# Substitutions in a minibinder against a tRNA methyltransferase

The target was tRNA (adenine(22)-N(1))-methyltransferase from Lachnospiraceae.

Target sequence: MLLSDRMRAVSELVQPCKSIADIGCDHGYVAMELVRSKVCRHVIAMDINSGPLDRAKQNIVEYDMQDYIQTRLSDGVSALQAGEVEGIICAGMGGRLILSILEQGRDLISGMKQVVLQPQSELAEVRNYLRKKGFLIDKEDLVYEDGKYYPMMRALPGAFGRLEWQIGGNLEQKCKKSGVYRNGIPAYRQPFAISEISREEVQRLTRVQDTYGPCLLTMAHPILKRYLLWQKANLERIRENLLCQKQMTDRQQQRVEELDERLSDIVFCLYCYFK

Starting minibinder: MSILDLEEGIFKVIVIEIDGDQVFILAKRDEETGDLDVLAVRYSEDDEDAEPKKYSFVVDEDGVFHLNPDEEVDEKLANALESLVDYIREELGL

The two are predicted to dock like this:
């Protein structure tokens, strides 16, 4: 079974689980890889169109995986029931479609353990949605394949509330055991080297993390460094061409300002994360 | 001093939202003690001019929290920090 580097990276983001739905399953290769590698016990390969589902079904039978992978016609997650799967995969889709699927299924998805996404566009909007809806992006990858860069991410729904389900997991009780307590806590050392982080710095960090990937930046991903350097050179060339014009329209001047912000963000990322 | 002046080895920067407020969480390992130093800075959505609330604490090598806040940590922030610590410790090899 041949799997592209992109699809292999998507499958490697999946945490081991009992069941997962592959939304927009195409030929079913991600579903088959998850079963073959024993990462998932069961997969529901889903698509809005019967053609892709029939092709996935043929591949599932060819590889003798029909006991582990079922196919289902569905508009996004609409054919899923609460608790039926522990996660979803949305790979190889435009970002606006992914956002539509996430919002349409928000109540269902909030009860899941993971979401694995490979948006082909609107990466910043997808990450912004995840952050605002309480997801934690805890793992990312970036693949360069056939001249294109393919970012992907795993996000954990309800990260803020997971503690409420844990037996014995209580911050106040843990602090009491150590002699540290929320009120009346003795002095302890301060974190080293941080004096103040301005609201402007937080806004820039949020913007660059949404644009380029919080995990990709913090791990100093070498493929991200290549992308940032390439993008910087490309944007500098476009900016130089605009500035060489004798007359600039208001739109062209606004374009230069947009390029300057993007270039400043790239320089910030390279300096801060890739020293 | 800005985040650009931070020493090498500050590895985890997370921005989350709690009740619309942005919360900036910075964590690093203290190489002398093995403890995890954490700083959380919460910026109000409703009042952009308000001073941000800062919470500092240390998670020791046994996973026990040592808090030294000037203000009481609210329940949602406390829950978020507890659920994030396990992921931060794994990333930093603790």
């Amino acid at each position: 079974m041949l799997l592209s580097d992109r699809m292999r990276a998507v499958s490697e983001l999946v945490q081991p689980c009992k069941s997962i739905a592959d939304i927009g399953c195409d030929h079913g290769y991600v579903a088959m890889e998850l079963v073959r590698s024993k990462v998932c016990r069961h997969v529901i390969a889903m698509d809005i169109n019967s053609g892709p589902l029939d092709r996935a079904k043929q591949n599932i039978v060819e590889y003798d995986m029909q006991d582990y992978i079922q196919t289902r016609l569905s508009d996004g997650v609409s054919a899923l029931q609460a608790g039926e799967v522990e996660g979803i995969i949305c790979a190889g889709m435009g970002g606006r479609l992914i956002l539509s699927i996430l919002e349409q299924g928000r109540d269902l998805i909030s009860g899941m353990k993971q979401v694995v996404l490979q948006p082909q566009s609107e990466l910043a909007e997808v990450r912004n949605y995840l952050r605002k809806k309480g997801f934690l992006i805890d793992k990312e990858d970036l693949v360069y394949e056939d001249g294109k860069y393919y970012p992907m991410m795993r996000a954990l729904p309800g990260a803020f509330g997971r503690l409420e389900w844990q037996i014995g997991g209580n911050l106040e009780q843990k602090c009491k055991k150590s002699g540290v307590y929320r009120n009346g806590i003795p002095a302890y050392r301060q974190p080293f080297a941080i004096s103040e982080i301005s609201r402007e710095e937080v806004q820039r960090l949020t913007r660059v993390q949404d644009t380029y990937g919080p995990c990709l930046l913090t791990m100093a991903h070498p493929i991200l460094k290549r992308y940032l350097l390439w993008q910087k050179a490309n944007l500098e060339r476009i900016r130089e061409n605009l500035l060489c014009q004798k007359q600039m329209t208001d739109r062209q001047q606004q374009r230069v300002e947009e390029l300057d912000e993007r270039l400043s963000d790239i320089v910030f990322c390279l300096y801060c994360y890739f020293k | 001093m800005s985040i650009l002046d931070l020493e090498e080895g500050i590895f985890k920067v997370i921005v989350i939202e709690i009740d619309g407020d942005q919360v900036f969480i910075l964590a690093k390992r203290d190489e002398e003690t093995g403890d995890l130093d954490v700083l959380a800075v919460r910026y109000s959505e409703d009042d952009e001019d308000a001073e941000p609330k800062k919470y500092s604490f240390v998670v020791d090598e046994d996973g026990v929290f040592h808090l030294n806040p000037d203000e009481e940590v609210d329940e949602k922030l406390a829950n978020a920090l507890e659920s994030l610590v396990d992921y931060i410790r794994e990333e930093l090899g603790l």

All structures and binding outcomes were computed predictions, not measurements.

## 1. Glu7Gln

Binder loop residue Glu7 had no consistent target contact. The substitution matched the baseline, initially the starting design, in predicted binding and was not kept. The binder shifted and Gln7 met target Tyr271 and Lys275, apparently to no advantage.

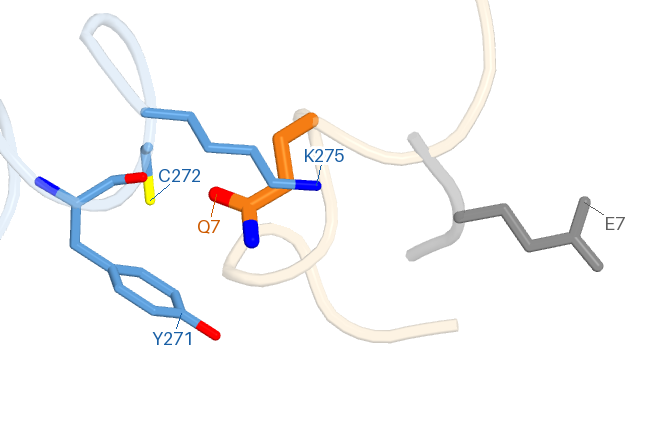
Glu7Gln near target Tyr271 and Lys275, with the old binder overlaid on the new pose (old side chain gray, new orange, target residues blue). Here and below, any dashes link polar atoms that lie close in one sampled model; the description keeps to bonds found in a majority of the models.

## 2. Glu17Gln + Lys28Ser

On binder strand 1, Glu17 formed a salt bridge with target Arg131 and touched Lys132; on strand 2, Lys28 lay against target Phe192. Carrying both substitutions, the binder was unchanged in predicted binding, so the baseline stood. In a shifted pose, Gln17 hydrogen-bonded to Arg131 and Ser28 still reached Phe192, suggesting that neither charge was essential.

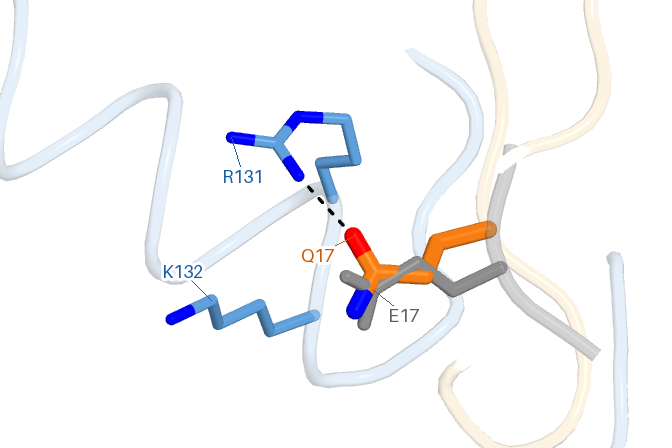
Glu17Gln beside target Arg131 and Lys132.

## 3. Phe65His

Phe65, on binder strand 5, rested against target Leu171. The prediction read as probably no real difference, and phenylalanine stayed. The binder moved and His65 met target Tyr181 instead, perhaps an even exchange of contacts.

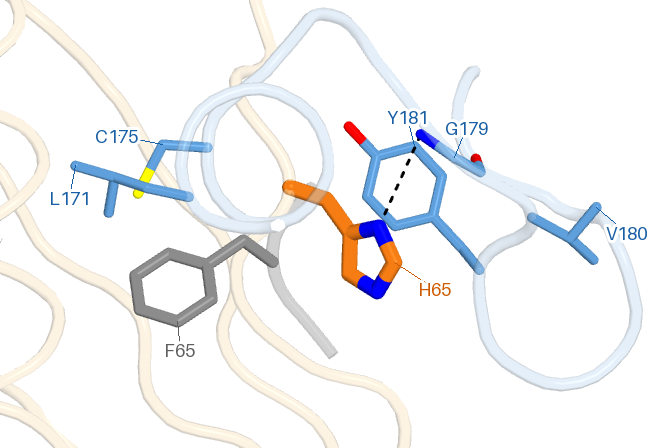
Phe65His with target Leu171, Cys175 and Tyr181.

## 4. Val15Ser + Ile16Asn

On binder strand 1, Val15 only grazed the target, while Ile16 contacted target Phe160. The variant was predicted to bind as strongly as the baseline and was set aside. Ser15 hydrogen-bonded to target Thr206, and Asn16 touched target Arg131 and Phe160. Hydrophobic contacts lost elsewhere may have offset these additions.

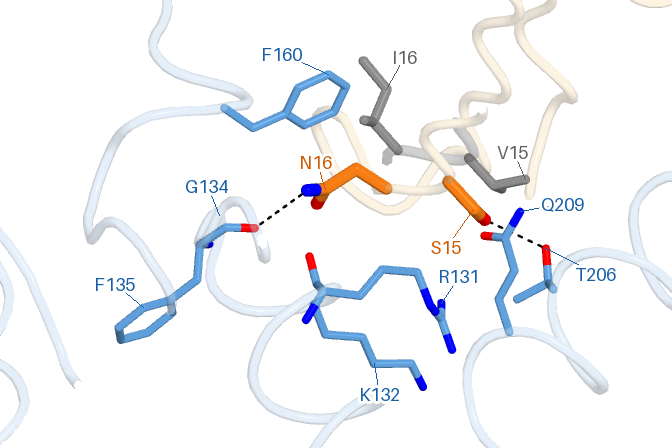
Val15Ser + Ile16Asn with target Arg131, Phe160 and Thr206.

## 5. Ser83Ile

Ser83, in the binder's helix, scarcely reached target Ala159. Once isoleucine was in the sequence, predicted affinity was higher, and this became the baseline. Ile83 settled against Ala159, whose methyl group probably suited a larger, nonpolar partner better than a small hydroxyl.

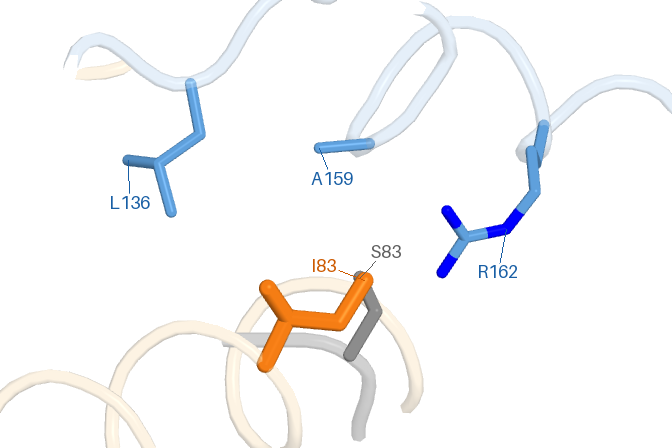
Ser83Ile among target Leu136, Ala159 and Arg162.

## 6. Phe65Tyr

Binder Phe65 now touched target Cys175. Tyrosine equalled the baseline in predicted binding and was not adopted. Tyr65 contacted target Leu171, Lys174 and Cys175, with backbone-to-backbone hydrogen bonds to target Lys174 and Lys176. The contacts did not explain why this brought no gain.

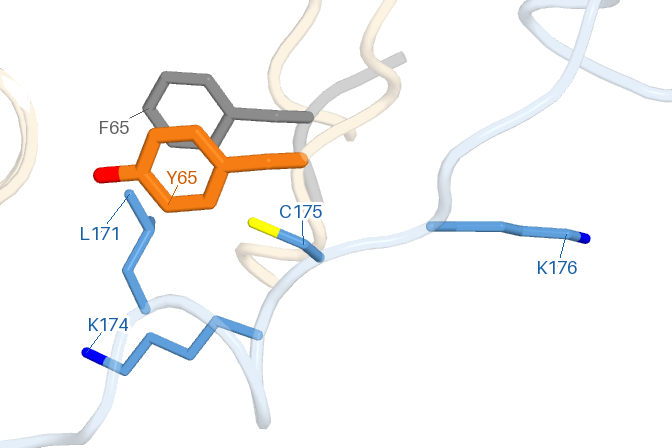
Phe65Tyr with target Leu171, Lys174, Cys175 and Lys176.

## 7. Ile3Met + Ile16Met + His66Phe

Binder loop residue Ile3 touched target Leu205 and Phe268 and made a backbone hydrogen bond to target Glu201. Binder Ile16 met target Phe160, while His66 on strand 5 made only marginal contact. With these substitutions, predicted binding was impaired, and the baseline was retained.

The pose changed: Met3 kept the hydrophobic contacts without the hydrogen bond, Met16 lost Phe160, and Phe66 remained peripheral. Flexible methionines may have held the interface less firmly than branched isoleucines, but no substitution was tested alone.

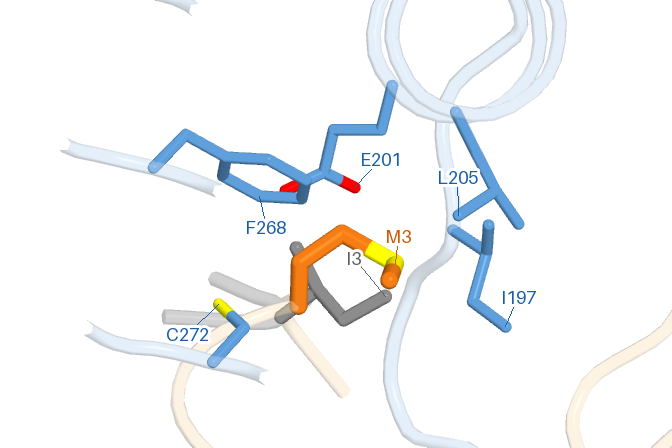
Ile3Met near target Glu201, Leu205 and Phe268.

## 8. Val13Thr

Val13, on binder strand 1, lay against target Leu205 and hydrogen-bonded through its backbone to target Gln209. The computed verdict was probably no change in affinity, so valine remained. Thr13, similar in shape but polar, only brushed the target. Why the lost contacts carried no penalty was unclear.

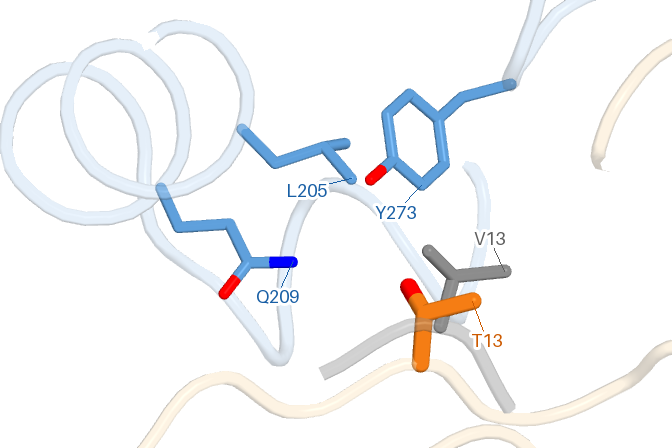
Val13Thr with target Leu205, Gln209 and Tyr273.

## 9. Val58Trp + Phe65Glu

Val58, on binder strand 4, touched target Arg189, and binder Phe65 touched target Cys175. The variant was predicted to bind less strongly than the baseline and was dropped.

Trp58 still met Arg189, while Glu65 hydrogen-bonded to the backbone of target Asn183. The binder shifted, and its Asp35 lost a salt bridge to Arg189. Either bulk at 58 or charge at 65, where neutral rings had been tolerated, could have disturbed the fit against this target loop.

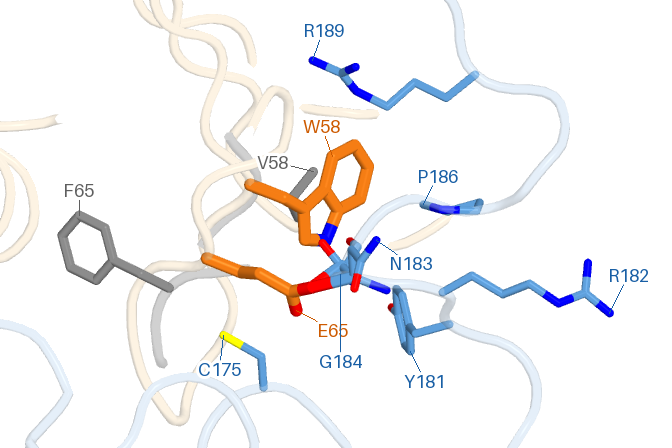
Val58Trp + Phe65Glu near target Cys175, Asn183 and Arg189, with the old binder overlaid on the new pose.

## 10. Glu75Val + Ile83Asp

In the binder's helix, Glu75 contacted target Trp165 and Ile83 contacted target Ala159. With both replaced, expected affinity was lower, and the pair was discarded. In an altered pose, Val75 retained Trp165 and Asp83 formed a salt bridge with target Arg162. Given trial 5, that bridge probably failed to replace the nonpolar contact, although Val75 may have contributed.

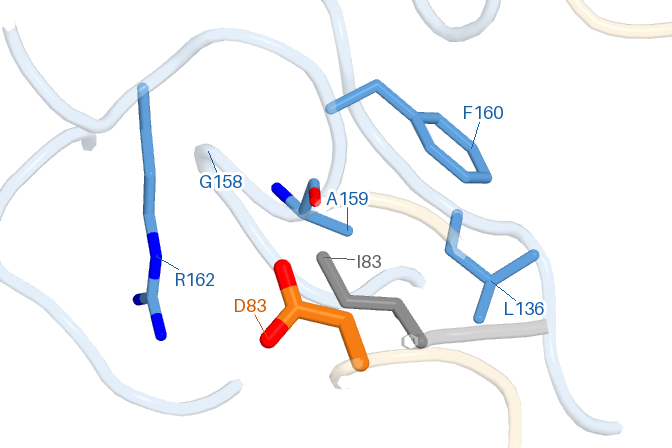
Ile83Asp beside target Ala159 and Arg162.

## 11. Lys12Phe + Phe24Leu + Tyr43Phe

Lys12, on binder strand 1, hydrogen-bonded to target Thr218. Phe24, on strand 2, covered target Ile197, Val202 and Leu205. Tyr43, on strand 3, hydrogen-bonded to the backbone of target Ile197 and lay against it and target Ser198, Arg199 and Val202. The set outperformed the baseline in predicted binding and replaced it.

Phe12 rested on Thr218, Leu24 kept only Ile197, and Phe43 kept its neighbors without the hydrogen bond. The binder repositioned, bringing its Ile14 against target Pro214. Nonpolar side chains may have seated better in this pose, but credit belonged to the whole set.

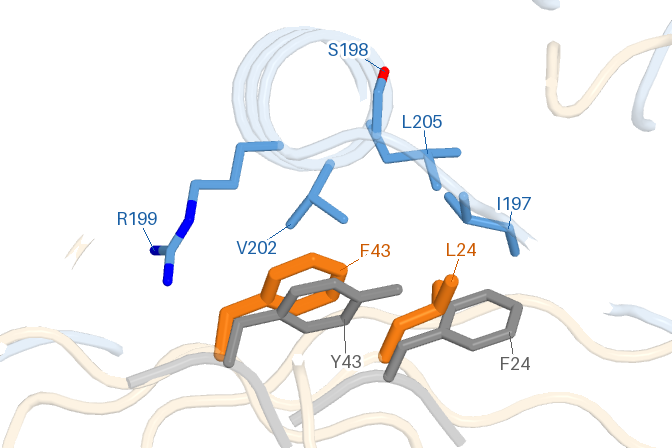
Phe24Leu + Tyr43Phe with target Ile197, Arg199, Val202 and Leu205.

## 12. Glu17Asp + Leu39Lys

Binder Glu17 formed salt bridges with target Arg131 and Lys132, and Leu39 on strand 3 touched target Phe192. Carrying this pair, the binder was unchanged in modelled binding, and neither substitution was kept. The shorter Asp17 preserved both bridges. Lys39 still met Phe192 and hydrogen-bonded to the backbone of target Gln190, its aliphatic stem perhaps standing in for leucine.

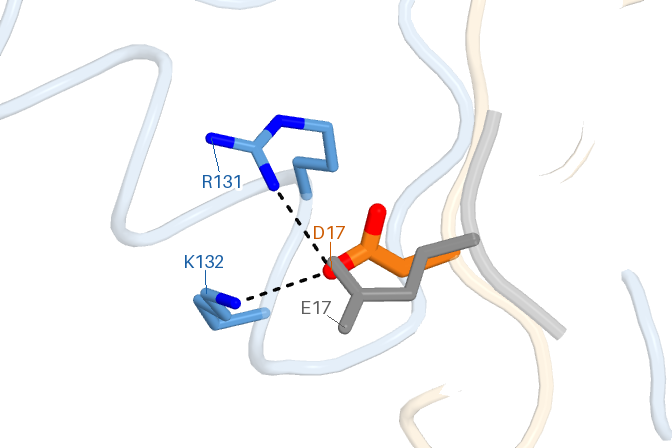
Glu17Asp beside target Arg131 and Lys132.

## 13. Leu4Ile + Leu84Glu

Binder loop residue Leu4 contacted target Phe268 and Cys272, and helix residue Leu84 contacted target Leu136. The prediction pointed to a loss in affinity, so both leucines stayed. Ile4 kept only Phe268, while Glu84 remained against Leu136. Placing a carboxylate beside that hydrophobic residue was plausibly costly, though its effect could not be separated from the altered branching at 4.

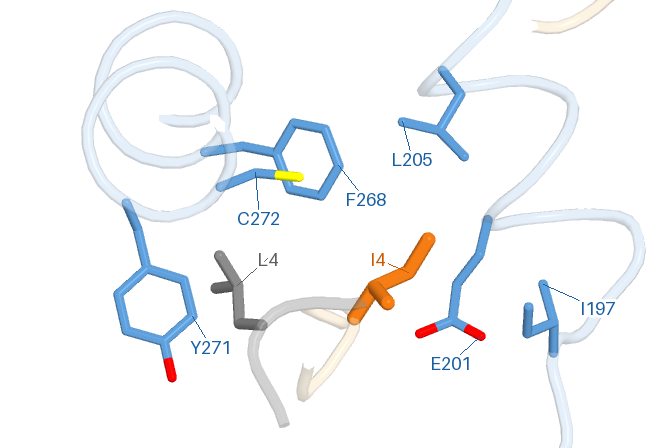
Leu4Ile near target Phe268 and Cys272.

## 14. Ile14Arg + Lys54Gln

Ile14, on binder strand 1, touched target Pro214; Lys54, on strand 4, hydrogen-bonded to the backbone of target Ser195. The variant was predicted to bind more strongly than the baseline and was carried forward.

Arg14 retained Pro214 and hydrogen-bonded to the backbone of target Ile137, while Gln54 bonded to that of target Ile194. The pose adjusted, and binder Val13 regained a backbone bond to target Gln209 lost in trial 11. Arginine's long stem and polar tip may have helped, but the pair was only assessed together.

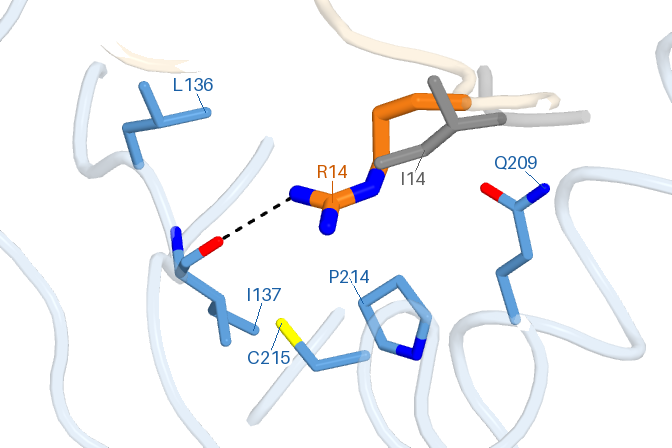
Ile14Arg with target Ile137, Gln209 and Pro214.

## 15. Tyr87Trp

Tyr87, in the binder's helix, lay against target Asp138 and Cys215. Once tryptophan was in place, computed affinity was unchanged, and the baseline stood. Trp87 kept both partners, hydrogen-bonded to the Asp138 backbone and reached target Thr218. Binder Phe12 left Thr218 for other partners, so the larger ring may simply have redistributed contacts.

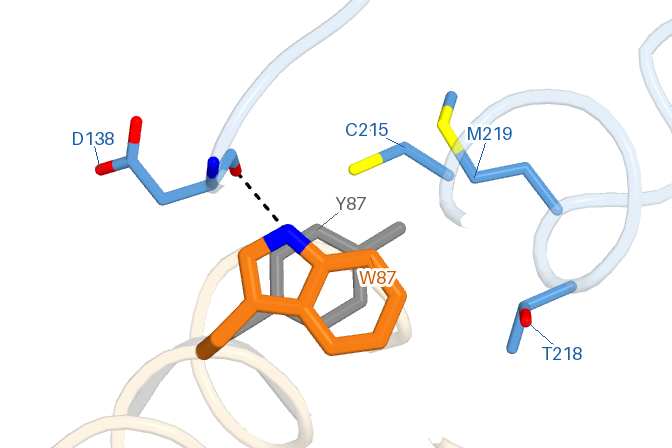
Tyr87Trp with target Asp138, Cys215 and Thr218.

## What the predictions favored

The best design came from trial 14 and carried Lys12Phe + Ile14Arg + Phe24Leu + Tyr43Phe + Lys54Gln + Ser83Ile. Its predicted binding was far better than the start's, and its interface was modelled with confidence.

Final sequence: MSILDLEEGIFFVRVIEIDGDQVLILAKRDEETGDLDVLAVRFSEDDEDAEPKQYSFVVDEDGVFHLNPDEEVDEKLANALEILVDYIREELGL

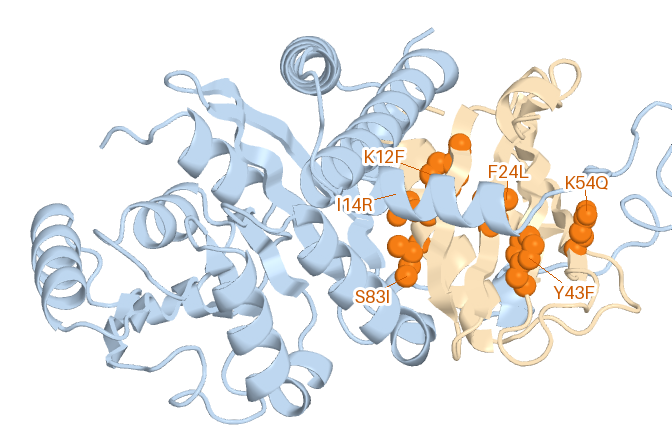
The final complex, target pale blue and binder pale orange, with side chains that differ from the start as orange spheres.

The predictions favored nonpolar side chains at binder positions 83 and 84, facing target Leu136 and Ala159; only Ile83 gave a gain in isolation. Binder Phe12, Leu24 and Phe43 were favored as a group, against target Thr218, Ile197 and Val202. So was the binder pair Arg14 and Gln54, whose polar tips reached the target backbone.

Acidic binder residues complemented the target's basic patches: position 17 faced Arg131 and Lys132, though glutamine was tolerated there, and aspartates 30, 35 and 37 surrounded target Arg189.

The predictions disfavored combinations that put acids at binder positions 65, 83 or 84, tryptophan at 58, or methionines at 3 and 16, although none of these was isolated. An added hydrogen bond or salt bridge did not reliably help, especially when it displaced a hydrophobic contact.